Designing a minibinder for a DUF4240 domain-containing protein

How does a small protein grip a surface that is rich in negative charge and exposed backbone? This site on a DUF4240 domain-containing protein mixes aspartates and glutamates with glycine-containing loops and a few nonpolar side chains. Polar groups here must trade water for new partners when a binder covers them.

Target sequence: MDTTDFWNLIDDARAQVTDPTDAEAVVERASALLAARPRGEIVAAQQLLWDLMAASYRAPLWAAAYTINGGCSDDGFDYFRGWLIAQGREVFERVVADPDTLAELPVIGAAAPEGLEMECERMLGIAWDAHLAATGEELPGHSFTIDYPALDPEWDFDFDDAERVALRLPKLDALYA

The starting binder, 63 residues with two helices: SRFDFISDELYRFFRRNQRLYMKYVRNGYSYDGLTEEQREIVDIFEEHREEFLKFRYIMKYGR

Co-folded model of the target and the binder:
């Protein structure tokens, strides 16, 4: 299994659920599809997940998550990126490149007036859940590594400073103003 | 729910208006530049200050 195979798994799951914006439903279905794969592919999928988590570990995206969720701890940012992976490859790649485009997603527009948080902790354990379902055993220890990059120091400011956030994320600022 | 100490209505009020309140705090607790409606919003935050401080702690540092 490579990164393209992992995204095909997520996109297939999204096509099979009633509401593809519901990250919990998507991850539940994706984990079920993954559990039907060979064990070696199930184990490899956990590393591919953490590769996507590392690829999205970006300060501009953290500022966007902070704006949407009304605050965002280290754990909150992990769960937000779990939610973002469930939105599929096209959304993930566009949002990682330009986080302000989150404001264009219908699911975000609907959530903003209600103060809904975008998070999916369950995505972080997608392969762990699949491995347990397929084999009755826990995912092997030391089967993956987490390697987060350094954050951009130009974004090292207090995200409670709405004026500074608005200059960099004007669409999200307008939606959450 | 990690926000069991407030109603759903108060939760939504905090989420919708906290950026205005944080501006008021950063400006030294000043009504300067606020409309009458915005001053009323800020006054509601001050009535729920302990609840809001707990809400902010959870939002910034919780899970």

All structures and effects on binding described here come from calculation, not laboratory measurement. Each mutant is made from, and compared with, the best design so far, called the template. Changes are always in the binder, and target residues are identified as such.

What does R19Q do in the first helix?

Prediction: Binding is diminished. R19 forms a salt bridge with target D173, which neutral glutamine cannot reproduce, and the mutant has no reliable placement on the target. Losing the arginine's charge or reach may be responsible. The starting design remains the template.

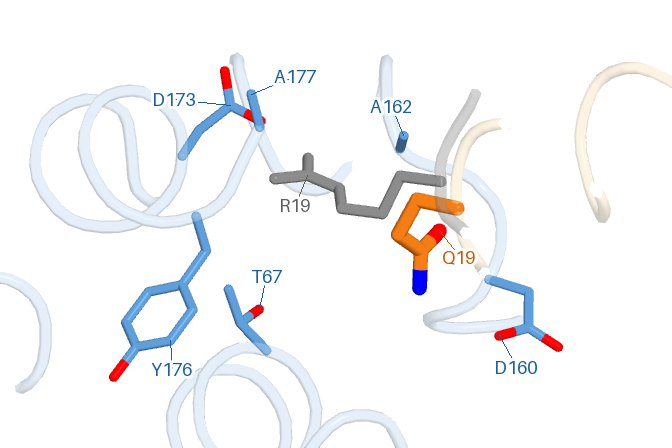
R19Q near target T67, D173 and Y176, with the old side chain gray, the new one orange and target residues blue. Here and below, any dashes link polar atoms that lie close in one sampled model; a bond that most other predictions lack is treated as absent in the text.

How do R12I, R16T, M59Q and Y61D fare together?

Prediction: The calculation disfavors them, and they are dropped. R12 has no lasting contact, R16 grazes target P113 and E114, Y61 grazes target S73, and M59 makes a backbone hydrogen bond with target C72. The mutant's position is uncertain. Removing arginines while adding an aspartate plausibly suits this acidic surface poorly.

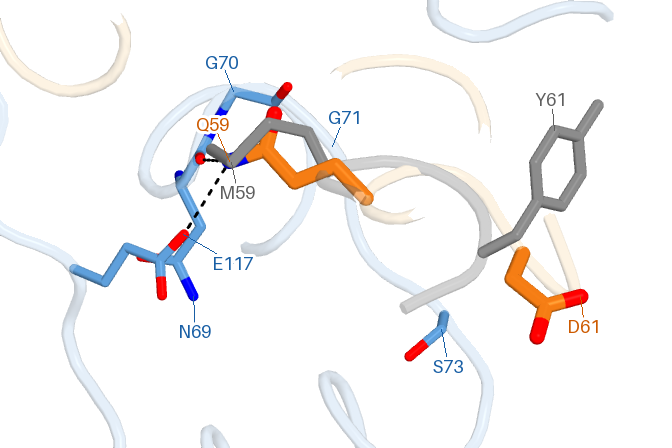
M59Q and Y61D with target N69, G70, G71, S73 and E117.

What follows from S1R at the amino terminus?

Prediction: It is expected to boost binding and enters the template. Neither serine nor arginine holds a steady contact here, and R19 even loses its salt bridge to target D173, so the contacts do not explain the gain. General attraction to the negative surface is one possibility.

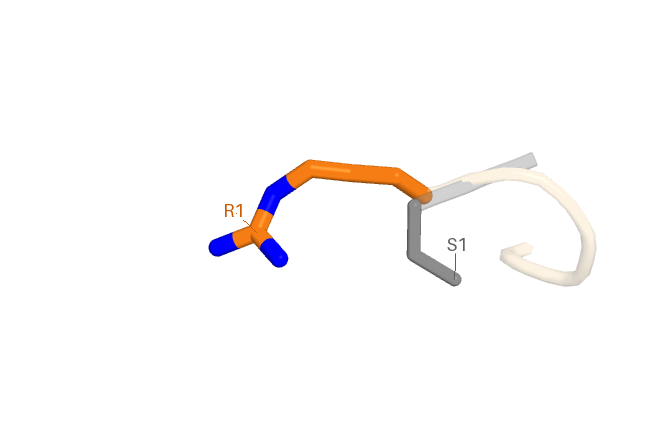
S1R, with the old binder laid onto the new pose and no target residue near enough to draw.

What about Q18F, Y61E, G62N and R63M?

Prediction: This set is strongly disfavored and is discarded. Q18 brushes target N69 and G70, Y61 and R63 brush target S73 and D75 respectively, and the G62 backbone hydrogen-bonds to target S73. No convincing complex emerges afterward. A more negative tail might be repelled, though no change is tested separately here.

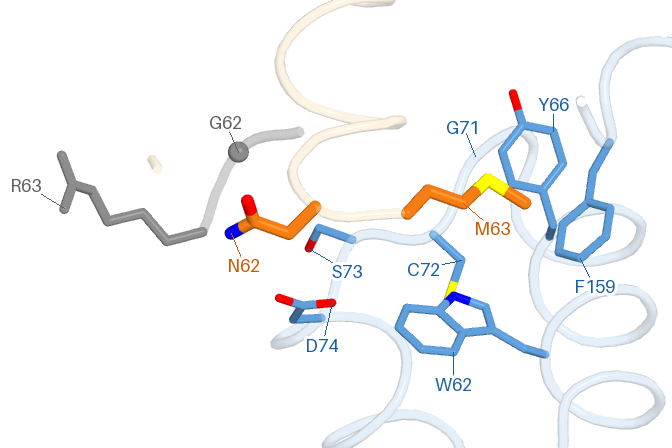
R63M and G62N, laid onto the earlier pose, near target Y66, C72, S73 and D74.

How does Y61L behave on its own?

Prediction: Computed binding falls sharply, so Y61 stays. The tyrosine only skims target S73, yet with leucine the binder finds no dependable pose. So light a contact does not account for the loss; the ring may help shape the end of the second helix.

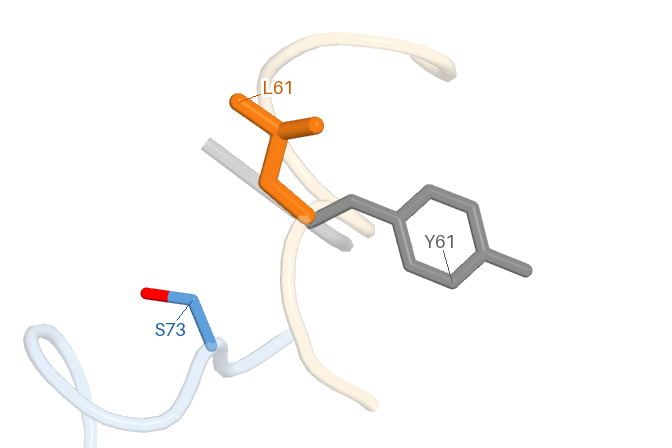
Y61L beside target S73.

And G62M, one position along?

Prediction: The calculation weighs heavily against it, and the template keeps glycine. G62 hydrogen-bonds to target S73 through its backbone, which methionine could also do, but the mutant cannot be placed with confidence. The contacts leave the cause open.

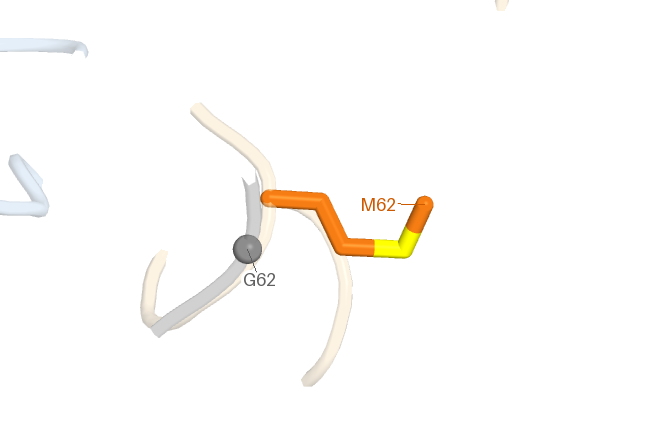
G62M, with no target residue close enough to show.

What happens with R15Y, R19W, K60W and R63H?

Prediction: They are expected to diminish binding greatly and are not kept. R15 hydrogen-bonds to the backbone of target N69 and G115, and R19 to that of target Y176. K60 lies against target Y66 and pairs with target D160, while R63 is peripheral. The mutant has no settled pose, perhaps because rigid rings replace flexible, positive side chains.

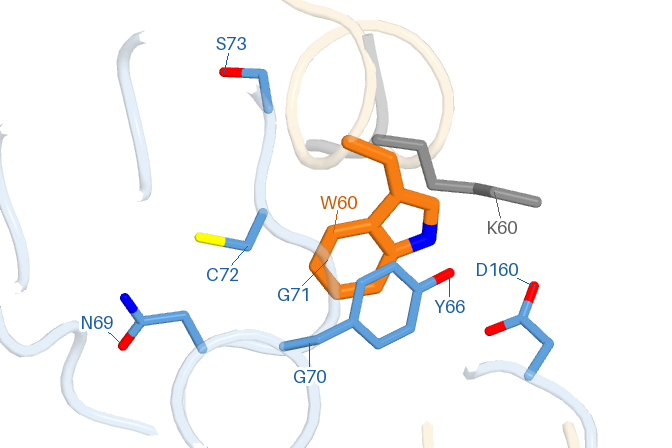
K60W, laid onto the earlier pose, near target Y66, G70, C72 and D160.

What is the effect of R2A, R19A, R56M and K60Q?

Prediction: The combination is heavily disfavored, leaving the template as it is. R2 forms a salt bridge with target E117, R19 rests on target Y176, and R56 and K60 both pair with target D160. R56 also hydrogen-bonds to the target G70 backbone. Neutral replacements cannot form salt bridges, a likely reason that no credible complex remains.

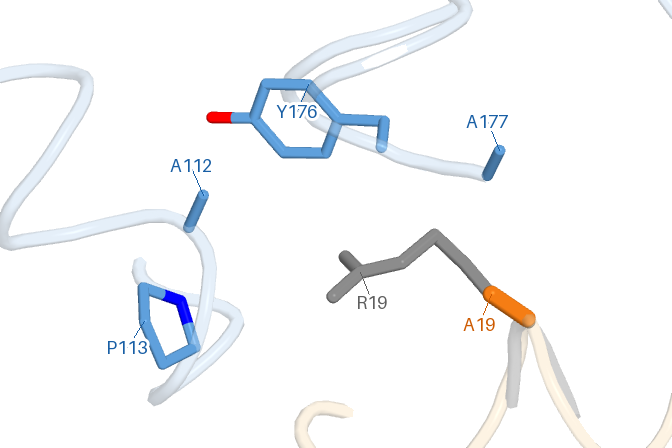
R19A, laid onto the earlier pose, with target P113, Y176 and A177.

Where do Y11R, R15S, R26F and M59L lead?

Prediction: Modelled binding drops steeply, and the set is abandoned. Y11 and R26 just reach target E117 and A162 respectively. R15 bonds to target backbone, and M59 lies across target N69, G70, G71 and E117. The new arrangement is unresolved; short serine and branched leucine may lack the reach of the residues they replace.

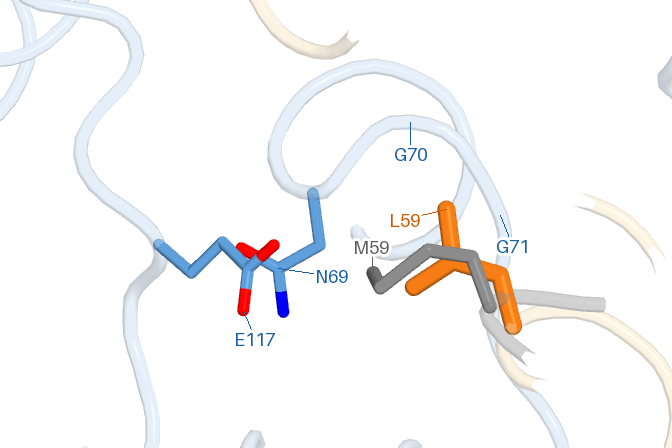
M59L with target N69, G70, G71 and E117.

How does the binder respond to Q18W, Y29F, M59K and G62M?

Prediction: The calculation favors this mutant, which becomes the template. Where Q18 only grazes the surface, W18 lays its broad ring against target Y66, G70 and D160. K59 keeps the backbone bond to target C72 and the contact with target G70, adding a hydrogen bond to the target N69 backbone and a salt bridge with target E117. Lysine offers a long chain like methionine's, with a tip suited to these oxygens.

F29 newly brushes target E163, and M62 retains the backbone bond to target S73. Positions 18 and 59 look the likeliest contributors, though neither is isolated. G62M, strongly disfavored alone, is tolerated in this company.

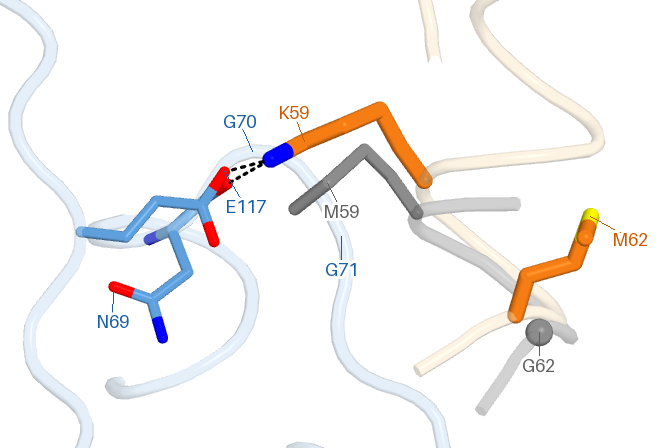
M59K and G62M with target N69, G70, G71 and E117.

What comes of K23R, F29G, I44E and F45M?

Prediction: They diminish computed binding and are set aside. K23 rests on target A162 and forms a salt bridge with target D173, whereas R23 merely skims target E163. G29 loses its light contact, and positions 44 and 45 have no steady contact before or after. Binder N27 also loses hydrogen bonds to target D161 and E163. Keeping a positive charge at 23 evidently need not preserve its pairing.

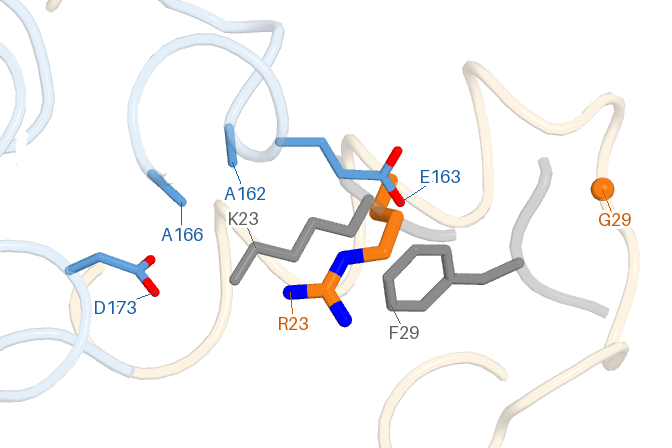
K23R and F29G near target A162, E163 and D173.

What does I58Y do in the second helix?

Prediction: It is strongly disfavored, so isoleucine stays. Neither residue holds a target contact. Elsewhere, R15 gains a salt bridge with target E117, but W18 leaves target Y66, R19 leaves target A162, and R16 loses its hydrogen bond to target P113. The larger side chain may shift the helices relative to each other.

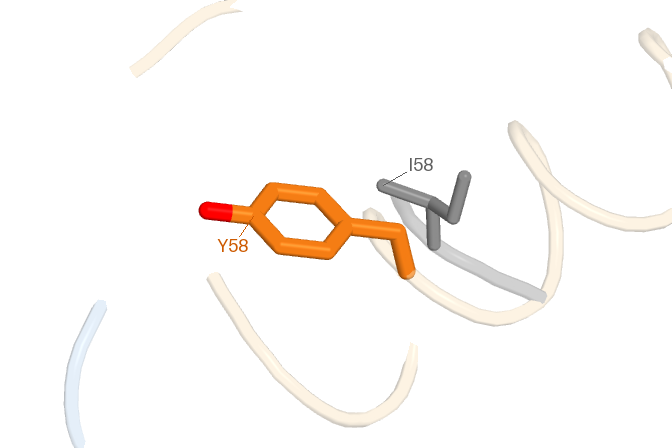
I58Y, with no target residue within drawing range.

How does W18F compare with the template?

Prediction: A large loss of binding is computed, and W18 is retained. Tryptophan covers target Y66, G70 and D160, while phenylalanine yields no trustworthy pose. This single change suggests that an aromatic ring is not enough, and that the size or shape of the indole matters.

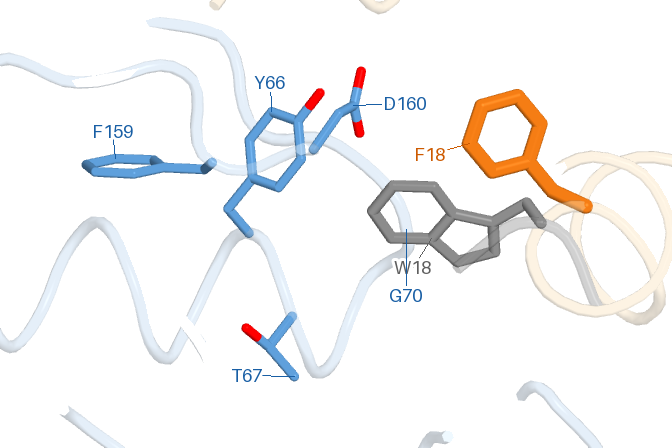
W18F with target Y66, T67, G70, F159 and D160.

What is the result of I41F?

Prediction: It is expected to diminish binding severely and is not adopted. I41 has no stable contact with the target, so the mutant's uncertain docking has no direct explanation at the interface. A bulky ring might disturb the binder's own packing.

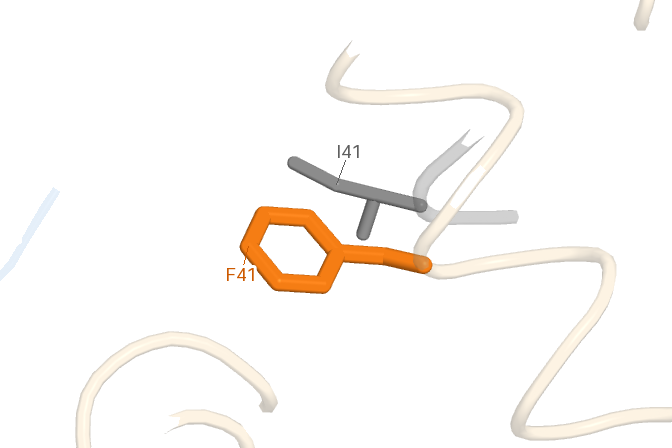
I41F, laid onto the earlier pose, with no target residue near enough to draw.

How do R16S, M22W, K23L and K59I play out?

Prediction: The calculation strongly disfavors them, and the template stands. R16 bonds to the target P113 backbone, M22 lies against target D160, and K23 and K59 pair with target D173 and E117 respectively. The mutant lacks a well-defined placement. Lost charges and crowding by tryptophan are both possible causes.

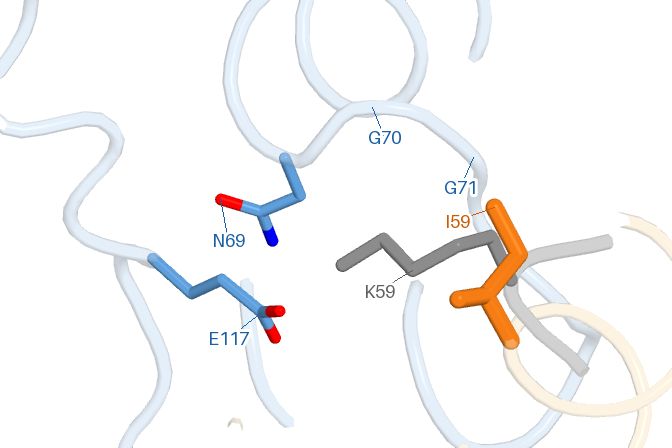
K59I, laid onto the earlier pose, with target N69, G70, G71 and E117.

What about R19L, R56Y, K60D and M62Y?

Prediction: Modelled binding is greatly diminished, and none is kept. R19 lies along target T67, A162 and Y176 and pairs with target D173. R56 pairs with target D160, K60 with target D158 and D160, and the M62 backbone bonds to target S73. No reliable complex forms in the model. Besides removing salt bridges, the set puts an aspartate where target aspartates would probably repel it.

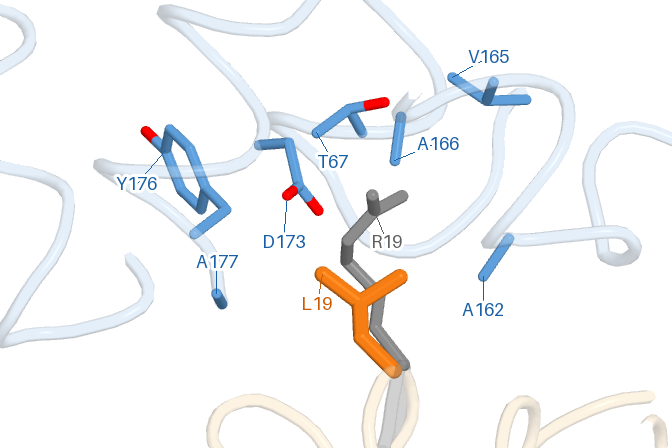
R19L, laid onto the earlier pose, near target T67, A162, D173 and Y176.

What does M22L do by itself?

Prediction: It is sharply disfavored, so the template keeps methionine. Both residues press against target D160, and the visible differences lie elsewhere. R19 leaves target A162 and gains a hydrogen bond to target Y176, while N27 loses its bonds to target D161 and E163. Branched leucine may seat this helix differently in this background.

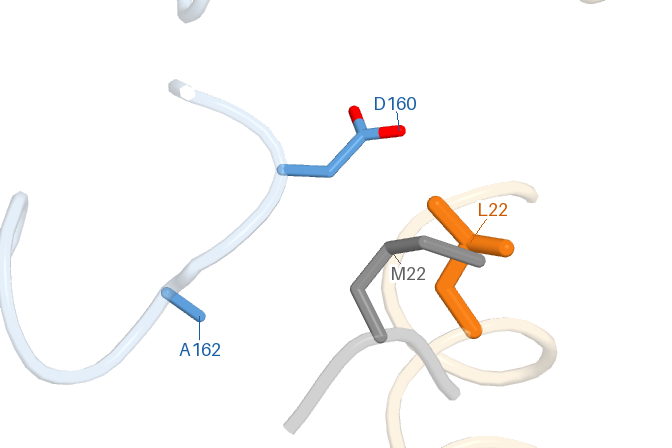
M22L beside target D160 and A162.

How is K59Y received?

Prediction: Binding is expected to fall steeply, and K59 remains. Lysine's tip can serve both the target N69 backbone and target E117, whereas the tyrosine mutant has no assured position. A stiff, neutral ring probably fits this narrow polar spot poorly.

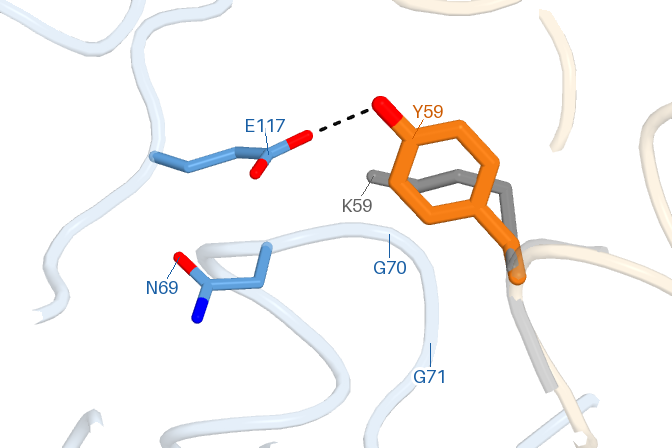
K59Y with target N69, G70, G71 and E117.

What happens when R15M, M22L, F45M and L53D are combined?

Prediction: They boost computed binding and are all carried forward. R15 hydrogen-bonds to the backbone of target I68 and G115. M15 gives up those bonds but keeps contact with target N69 and G115 and extends to target G70 and E117, against which binder Y11 now also settles. A flexible, nonpolar chain may suit the space between these loops.

L22 still meets target D160, and positions 45 and 53 remain without steady contacts. No one change can be credited, and M22L, strongly disfavored alone, again shows how much context matters.

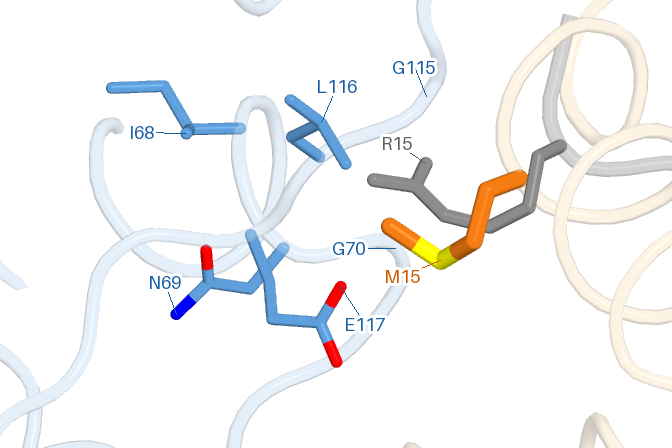
R15M with target I68, N69, G70, G115, L116 and E117.

This mutant is the best design overall, with a confidently modelled interface and predicted binding far above that of the start. It carries S1R, R15M, Q18W, M22L, Y29F, F45M, L53D, M59K and G62M.

Final sequence: RRFDFISDELYRFFMRNWRLYLKYVRNGFSYDGLTEEQREIVDIMEEHREEFDKFRYIKKYMR

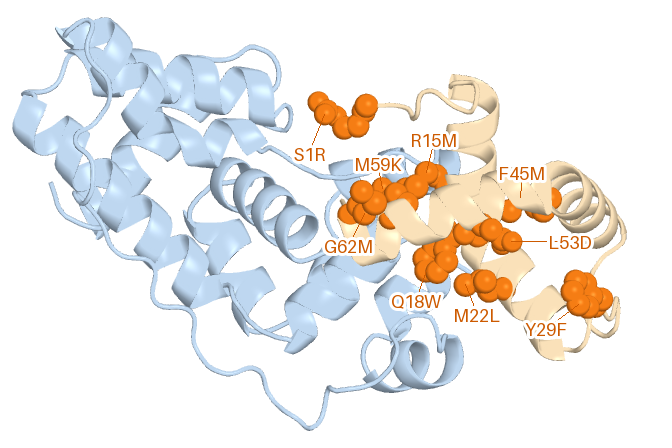
The final complex, with the target pale blue, the binder pale orange and side chains that differ from the start as orange spheres.

What, then, does this target want from a binder? The predictions favor long, positive side chains facing its acids. In the final model, R56 and K60 pair with target D160, R19 with target D173, R12 with target E117, and R1 with target E119. Backbone recognition matters too: R56 bonds to target G70, R26 to target D160, K59 to target N69 and C72, and R63 to target S73.

Among these polar contacts, the predictions favor tryptophan at 18, spread over target Y66, T67 and G70. They also accommodate methionine at 15 between the target's loops, with Y11 against target E117 and L22 against target D160.

They argue against a smaller ring at 18, tyrosine at 59, glutamine at 19, and combinations that strip away positive charges, especially around target D160. They also discourage bulky rings at 41 and 58 and leucine at 61, although those positions make little or no target contact. At 22 and 62, the favored residue depends on the other changes present.